The target is the lactose-specific EIIA component of a Coriobacteriaceae phosphotransferase system (PTS): MDKEAVQMMSFQLVAHVGEATAHFTEAIKFAREGDFEAVDREIKAGDAEIIEAHNSQTDLLRCEVTGEEIEFSLLLVHAQDHLMTTIVFERVAKELIEVYRELREVRDAK

The starting design is an 82-residue minibinder: DEEFERDESIFIEAAILWYIMYRSWARKARERGDREEVREAKEFAIYQILKYAYMFKLLYGDLASRVIRVAERLVRRIREDR

Predicted starting complex, target first:
């Protein structure tokens, strides 16, 4: 895979990760507001973006199987770091959402 | 668990991609006769592979054994690469 193709894949990966991050951020906001139906929608939307980012990464691996050399790319390093960090952020977001859910349940209990 | 399988695949693929990029980087450095750059490529790739593997272990604990084994195998291959 040539340098330009790796850059395009890296941009796609970063874009999908950026969308996922935004969705997880909105999910936290909706949890704070008590709108857990919106939380579920935002988490699902963010997960869909992670799947697209994963597909971009997998496509790079398929090029290796065809014998194409994947050149070192600082942009790809950056994109992978964002993907891994966003997966960690999703875990943290889900924990925060559960905290808001439990706090609301406590407040709503008699 | 679908989330575990998704994340496991992502982390294994990232480690494999780093090994692949290491090979490209090291090959070019060897063609230039730059032994210090080959060492740098090895160290950076090993760092990235281990970083991702332990990040996954932080997320999944004892369930991370496959990712750790893959990472250790790739690190060993890099260290033994001439």
């Amino acid at each position: 895979m040539d340098k330009e193709a790796v850059q395009m894949m890296s941009f796609q990966l970063v874009a999908h990760v950026g969308e996922a991050t935004a969705h997880f951020t909105e999910a936290i906001k909706f949890a704070r507001e008590g709108d857990f139906e919106a939380v579920d929608r935002e988490i699902k939307a963010g997960d869909a973006e992670i799947i697209e980012a994963h597909n971009s990464q997998t496509d790079l691996l398929r090029c290796e199987v065809t014998g194409e050399e994947i050149e070192f790319s600082l942009l790809l390093v950056h994109a992978q770091d964002h993907l891994m960090t966003t997966i960690v952020f999703e875990r943290v977001a889900k924990e925060l959402i559960e905290v808001y859910r439990e706090l609301r349940e406590v407040r709503d209990a008699k | 668990d679908e989330e575990f399988e998704r994340d496991e695949s992502i982390f294994i693929e990232a480690a494999i991609l780093w090994y692949i990029m290491y090979r490209s980087w090291a090959r070019k450095a060897r063609e230039r006769g730059d032994r210090e750059e080959v060492r740098e490529a090895k160290e950076f790739a090993i760092y990235q592979i281990l970083k991702y593997a332990y990040m996954f272990k932080l997320l999944y604990g004892d369930l991370a054994s496959r990712v750790i084994r893959v990472a250790e195998r790739l690190v060993r291959r890099i260290r033994e690469d001439r």

The site is mostly helical. Target Leu60, Leu61, Met84, Ile87 and Val88 offer nonpolar surface, interspersed with polar His54, Gln57 and Gln80 and charged Asp47, Asp81, Glu90 and Arg91. A target loop from Glu69 to Ser73 adds acidic groups and the ring of Phe72. The binder meets this surface with its first two helices.

Structures and binding outcomes here are computed, not measured. Each candidate is made from the current lead, initially the starting design, and compared with it.

## Candidate 1: Ser24→Asn and Tyr52→Asn

The variant with Ser24→Asn and Tyr52→Asn is predicted to bind better, and becomes the current lead. In helix 1, Asn24 trades serine's hydrogen bond to target Glu69 for one to the backbone of target Ile70, plausibly through its longer reach. In helix 2, Asn52 stays against target Met84 but gives up tyrosine's contacts with target Gln80 and Asp81. Either change could account for the gain.

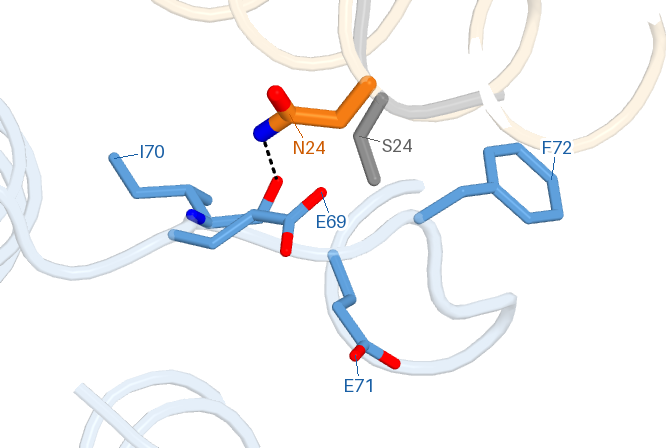
Ser24→Asn beside target Glu69 to Phe72, with the old side chain gray, the new one orange and target residues blue. Each close-up shows one of several predicted models, with close polar atoms joined by dashes; some don't hold up in repeat predictions, and the text doesn't count them.

## Candidate 2: Ile10→Asn and Phe11→Ile

Ile10→Asn with Phe11→Ile brings a large predicted impairment. Both original helix 1 residues cover target Ile87. Asn10 leaves it while adding a hydrogen bond to target Gln57, and Ile11 only grazes target Met84 and Ile87. The new bond apparently cannot repay the lost nonpolar burial.

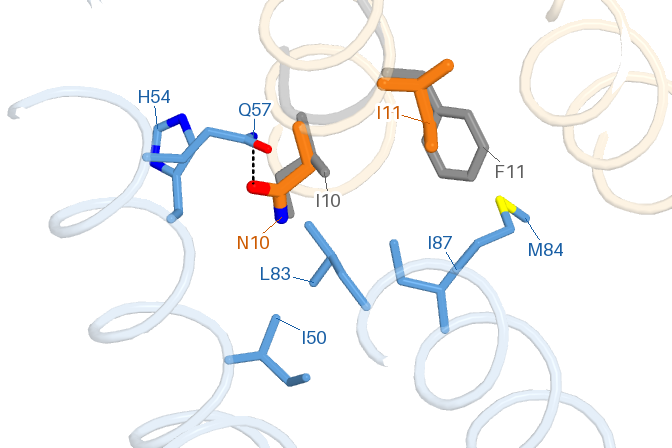
Ile10→Asn and Phe11→Ile near target His54, Gln57, Leu83, Met84 and Ile87.

## Candidate 3: Phe11→Val and Leu59→Val

Phe11→Val and Leu59→Val leave a weaker predicted binder. Val11 reaches target Met84 but no longer Ile87. In helix 2, Val59 still meets target Val88 and Arg91, but its backbone hydrogen bond to the arginine disappears. Valine may simply be too short at one or both positions.

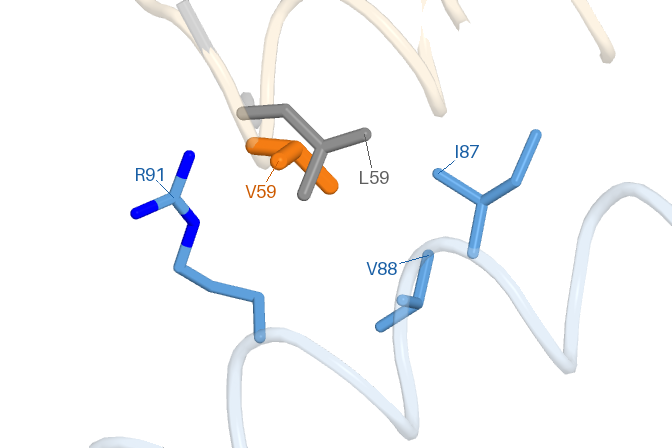
Leu59→Val beside target Ile87, Val88 and Arg91.

## Candidate 4: Arg6→Asn and Leu59→Trp

In this model, Arg6→Asn and Leu59→Trp appear to make binding far worse. Early in helix 1, Arg6 forms salt bridges with target Asp47 and Glu90, which short, neutral asparagine cannot replace. Trp59 shifts from target Val88 toward Val92 and Glu95, and loses the backbone hydrogen bond to target Arg91.

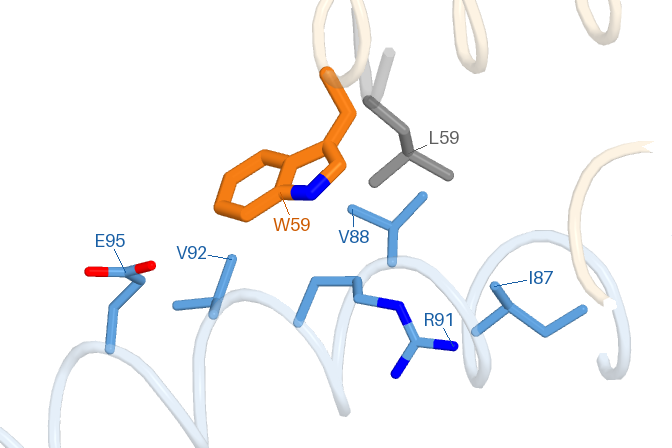
Leu59→Trp among target Val88, Arg91, Val92 and Glu95.

## Candidate 5: Glu13→Arg and Leu59→Phe

The Glu13→Arg and Leu59→Phe changes severely compromise predicted affinity. Binder Glu13 hydrogen-bonds to target His54, Gln57 and Thr58. Arginine, a longer donor replacing an acceptor, drops the glutamine from that network. Phe59 rests against target Arg91 but loses both the backbone bond to it and the contact with target Val88.

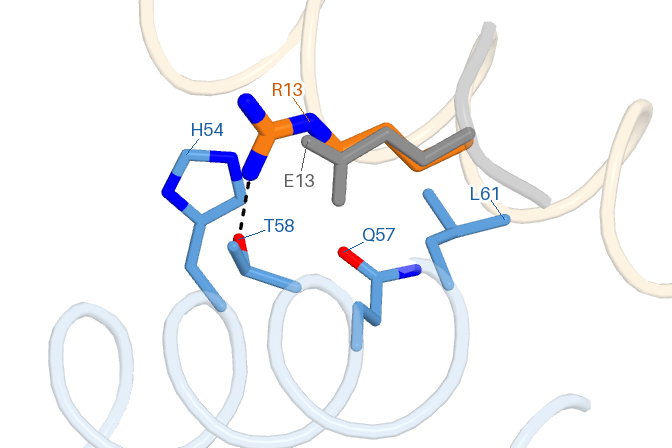
Glu13→Arg facing target His54, Gln57, Thr58 and Leu61.

## Candidate 6: Trp18→Gln and Trp25→Arg

With Trp18→Gln and Trp25→Arg, the modelled interface binds better, and both helix 1 changes join the current lead. Gln18 exchanges tryptophan's packing against target Val77 for a hydrogen bond to target Gln80, suggesting that an amide suits this polar spot. Arg25 lies against target Phe72 as tryptophan does, and its charge may complement the acidic loop. Their contributions cannot be separated.

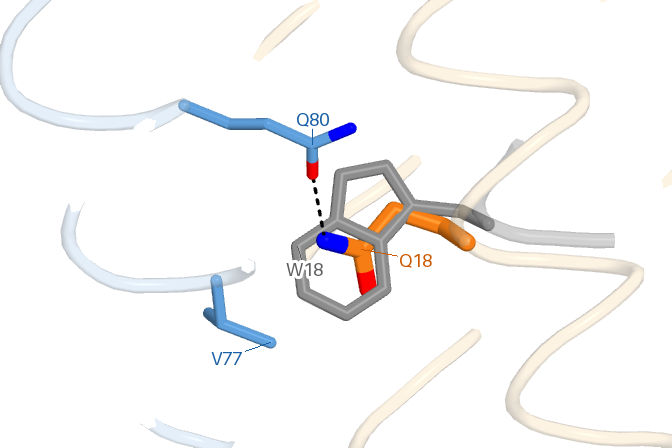
Trp18→Gln beside target Val77 and Gln80.

## Candidate 7: Ile16→Val

Ile16→Val leaves a binder predicted to be about equally good, so the current lead keeps isoleucine. Both side chains reach from helix 1 to target Leu61, and isoleucine's extra carbon seems to add little.

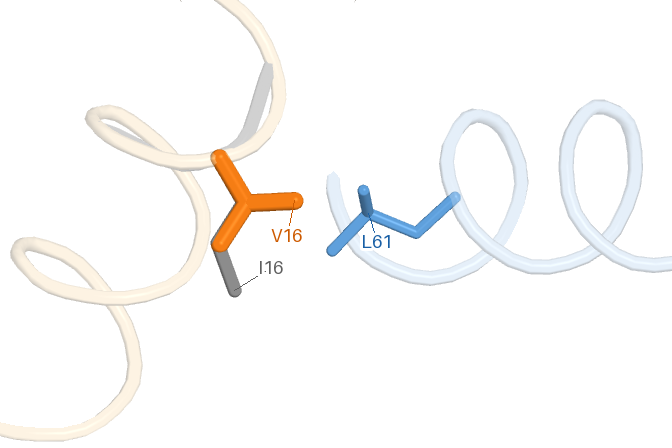
Ile16→Val next to target Leu61.

## Candidate 8: Ala14→Leu and Ile16→Phe

Ala14→Leu and Ile16→Phe appear to worsen modelled binding. Leu14, in helix 1, presses against target Gln57, Gln80 and Met84, which alanine scarcely reaches, while Phe16 largely loses target Leu61. Leucine may crowd a partly polar patch, or the ring may fit poorly where smaller branched side chains serve.

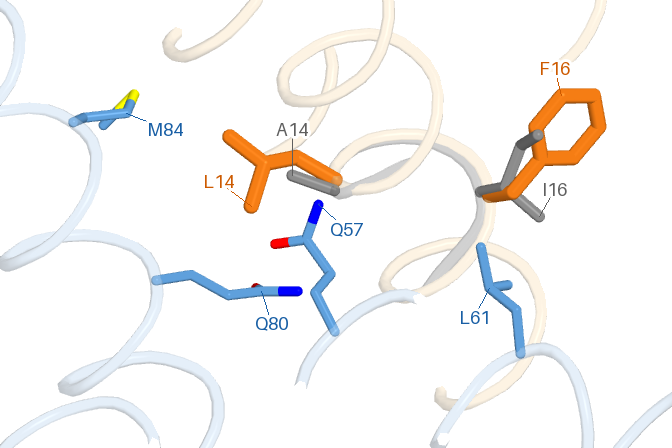
Ala14→Leu and Ile16→Phe with target Gln57, Leu61, Gln80 and Met84.

## Candidate 9: Ala15→Ser

The Ala15→Ser change boosts predicted affinity and is carried forward. Neither side chain at this helix 1 position makes lasting contact with the target. Elsewhere, binder Gln18 settles against target Gln80, binder Met21 gains target Ser73, and binder Met55 moves from target Val88 to Thr85. The helices may seat differently, but no direct contact explains the gain.

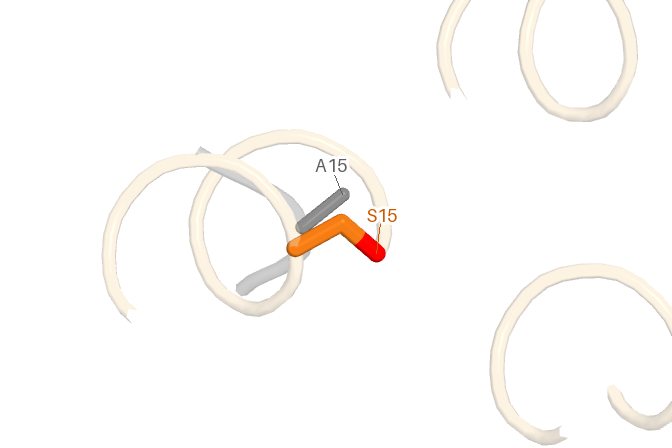
Ala15→Ser, with no target residue near enough to draw.

## Candidate 10: Ala14→Gln and Leu17→Tyr

The Ala14→Gln and Leu17→Tyr variant is expected to bind far worse. Midway along helix 1, Tyr17 keeps target Gln57 and Leu60 but loses Leu61. Gln14 gains a hydrogen bond to target Gln57, while binder Glu13 and the backbone of binder Ile10 lose theirs. The new amide may be competing with an established network.

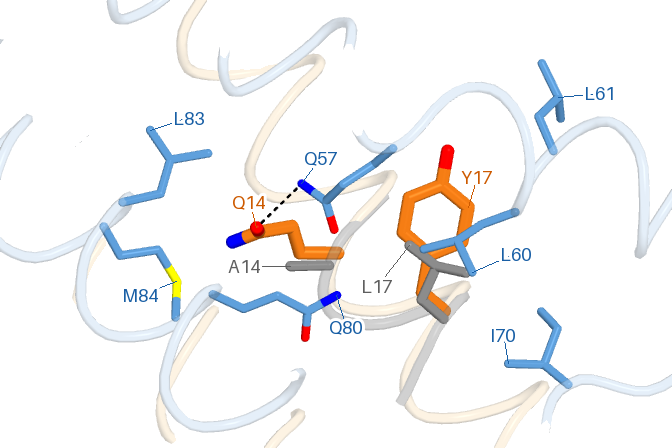
Ala14→Gln and Leu17→Tyr near target Gln57, Leu60, Leu61 and Gln80.

## Candidate 11: Ala14→Gln and Leu59→Pro

For Ala14→Gln with Leu59→Pro, the prediction is a large impairment. The binder cannot be placed reliably, so the fate of its contacts with target Gln80, Val88 and Arg91 is unknown. Proline lacks a backbone amide hydrogen and could distort helix 2, though Gln14 may also contribute.

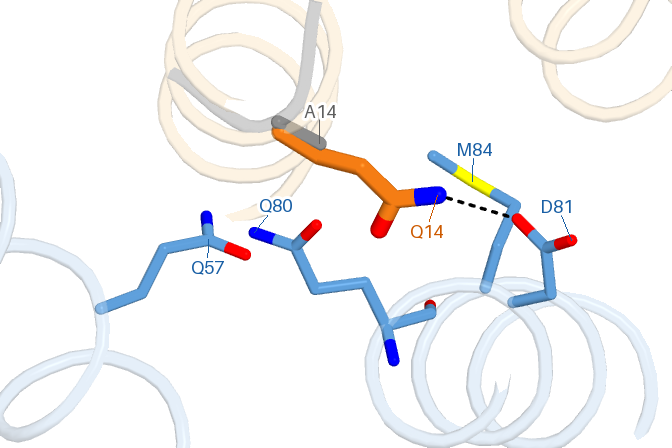
Ala14→Gln with target Gln57, Gln80, Asp81 and Met84.

## Candidate 12: Asn24→Asp and Arg25→Leu

Asn24→Asp and Arg25→Leu leave a design computed to bind more weakly. Asp24 hydrogen-bonds to the target backbone at Phe72 instead of Ile70, while Leu25 retains the packing against target Phe72. Adding a negative charge and removing a positive one is probably unfavorable beside target Glu69 and Glu71.

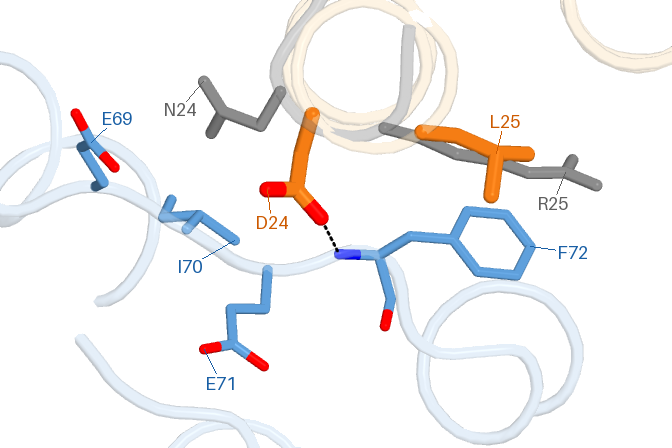
Asn24→Asp and Arg25→Leu along target Glu69 to Phe72.

## Candidate 13: Leu17→Met and Leu59→Gln

In this model, Leu17→Met and Leu59→Gln appear to leave the design far worse at binding. Met17 keeps leucine's partners and adds target Leu76. Gln59 still touches target Val88 and Arg91 but lacks the backbone hydrogen bond. That loss, or methionine's greater flexibility, might outweigh the added packing.

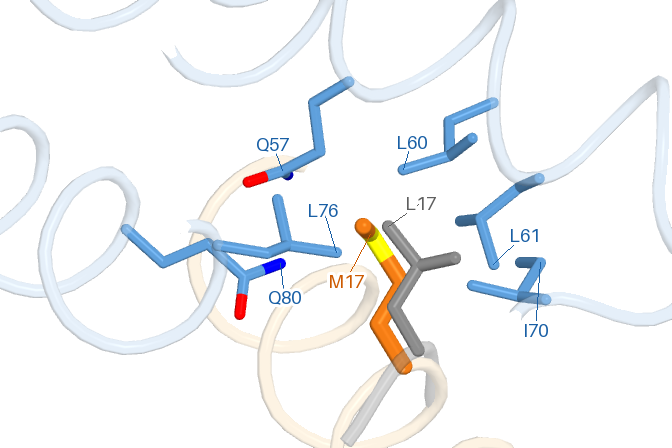
Leu17→Met among target Gln57, Leu60, Leu61 and Leu76.

## Candidate 14: Met21→Glu and Phe44→Met

The Met21→Glu and Phe44→Met changes sharply reduce computed affinity. In helix 1, Glu21 gains a hydrogen bond to the backbone of target Ser73 but brings a charge against target Phe72 and Leu76, where shedding water is probably costly. In helix 2, Met44 preserves the ring's contacts with target Phe72, Leu74 and Val77, though perhaps less snugly.

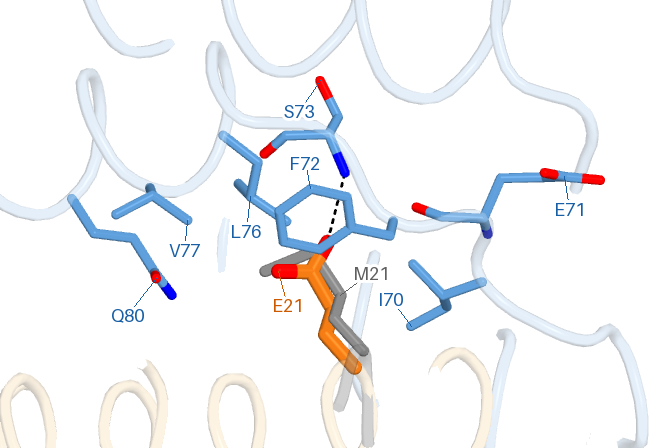
Met21→Glu near target Phe72, Ser73, Leu76 and Val77.

## Candidate 15: Met21→Phe

The Met21→Phe variant is predicted to bind far worse. The ring keeps target Phe72 and Leu76, loses Ser73, and spreads onto Ile70, Glu71 and Val77. Meanwhile, packing is lost between binder Arg25 and target Phe72, and between binder Gln18 and target Gln80. This single change suggests that a rigid ring disturbs its neighbors where flexible methionine fits.

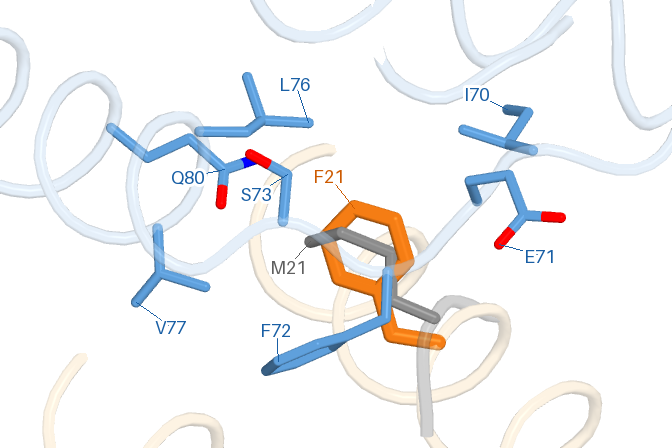
Met21→Phe with target Ile70, Glu71, Phe72, Leu76 and Val77.

## Candidate 16: Ile10→Leu and Tyr60→Phe

Ile10→Leu with Tyr60→Phe gives a large computed impairment. Leu10 keeps isoleucine's partners, and either ring at binder position 60 only brushes the target. However, binder Glu13 loses its hydrogen bonds to target Gln57 and Thr58, and binder Gln18 its bond to target Gln80. Even conservative changes may shift a helix enough to misalign polar groups.

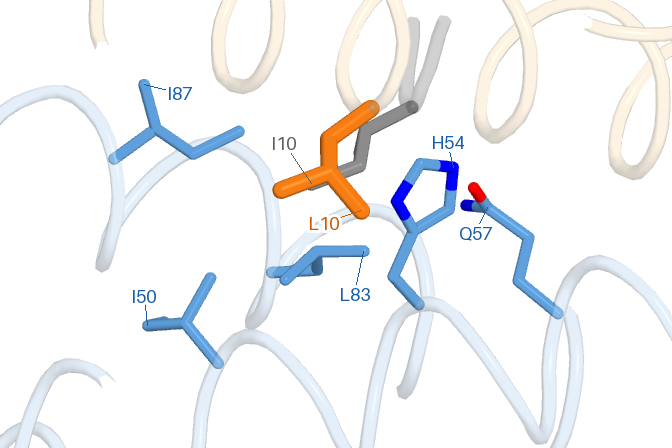
Ile10→Leu among target His54, Gln57, Leu83 and Ile87.

## Candidate 17: Lys51→His and Asn52→Ile

Lys51→His and Asn52→Ile leave a much weaker predicted binder, with no dependable bound arrangement. In the current lead's helix 2, Lys51 forms a salt bridge with target Asp81, and Asn52 touches target Met84. Shorter, mostly neutral histidine is unlikely to preserve that bridge, but the cause remains uncertain.

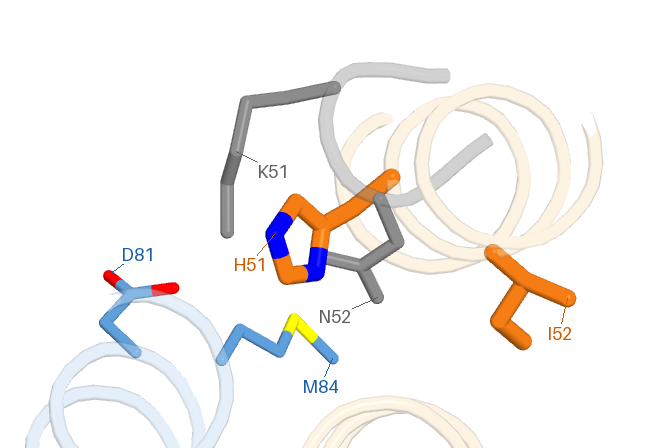
Lys51→His and Asn52→Ile, overlaid on the current lead's pose, beside target Asp81 and Met84.

## Candidate 18: Ala14→Gly and Asn24→Ser

Ala14→Gly and Asn24→Ser appear to weaken binding in the model. Glycine gives up most of alanine's contact with target Gln80 and may loosen helix 1. Ser24 again hydrogen-bonds to target Glu69 rather than the Ile70 backbone. This agrees with candidate 1 in favoring asparagine, although neither comparison isolates it.

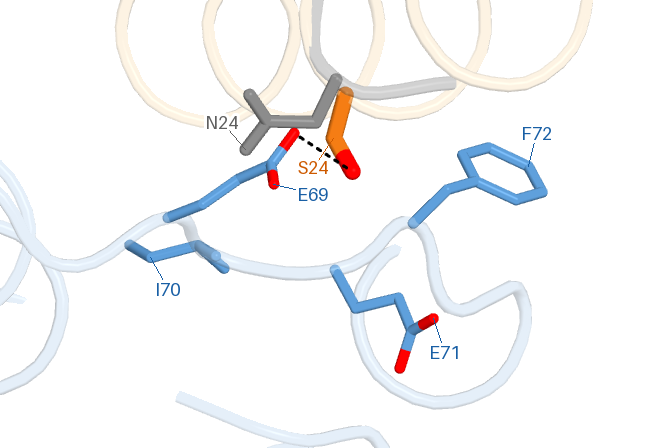
Asn24→Ser beside target Glu69 to Phe72.

## What the target favors

The best design overall is candidate 9, carrying Ala15→Ser, Trp18→Gln, Ser24→Asn, Trp25→Arg and Tyr52→Asn. It is predicted to bind far better than the start, through a confidently modelled interface.

Its sequence is: DEEFERDESIFIEASILQYIMYRNRARKARERGDREEVREAKEFAIYQILKNAYMFKLLYGDLASRVIRVAERLVRRIREDR

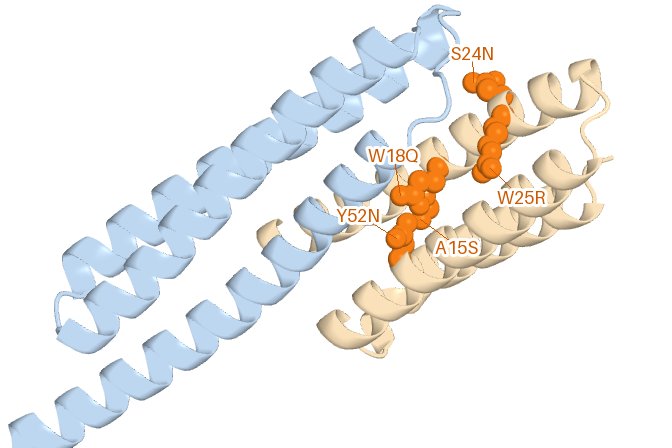
The final complex, with the target pale blue, the binder pale orange and side chains that differ from the start as orange spheres.

The predictions favor nonpolar side chains of particular shapes: binder Ile10 and Phe11 over the target's Leu83, Met84 and Ile87 patch, binder Leu17 against target Leu60 and Leu61, and binder Met21 and Phe44 around target Phe72. Binder Leu59 suits target Val88 and Arg91; every replacement fares worse, though always alongside another change.

Around this packing, they favor matched polar partners. Binder Arg6 and Lys51 supply positive charge to target carboxylates, binder Glu13 bonds to target His54, Gln57 and Thr58, and binder Gln18 pairs with target Gln80. Binder Asn24 and Arg25 offer an amide and a positive charge at the acidic loop. Small residues are preferred at binder positions 14 and 15, alanine and serine respectively, while position 16 accepts isoleucine or valine.

Most of these preferences are inferred from paired changes, so the clearest warning is against phenylalanine at binder position 21. More tentatively, the predictions argue against shrinking binder Phe11, enlarging binder Ala14, removing the salt bridges, adding negative charge near the target loop, or disturbing the hydrogen bonds around target Gln57.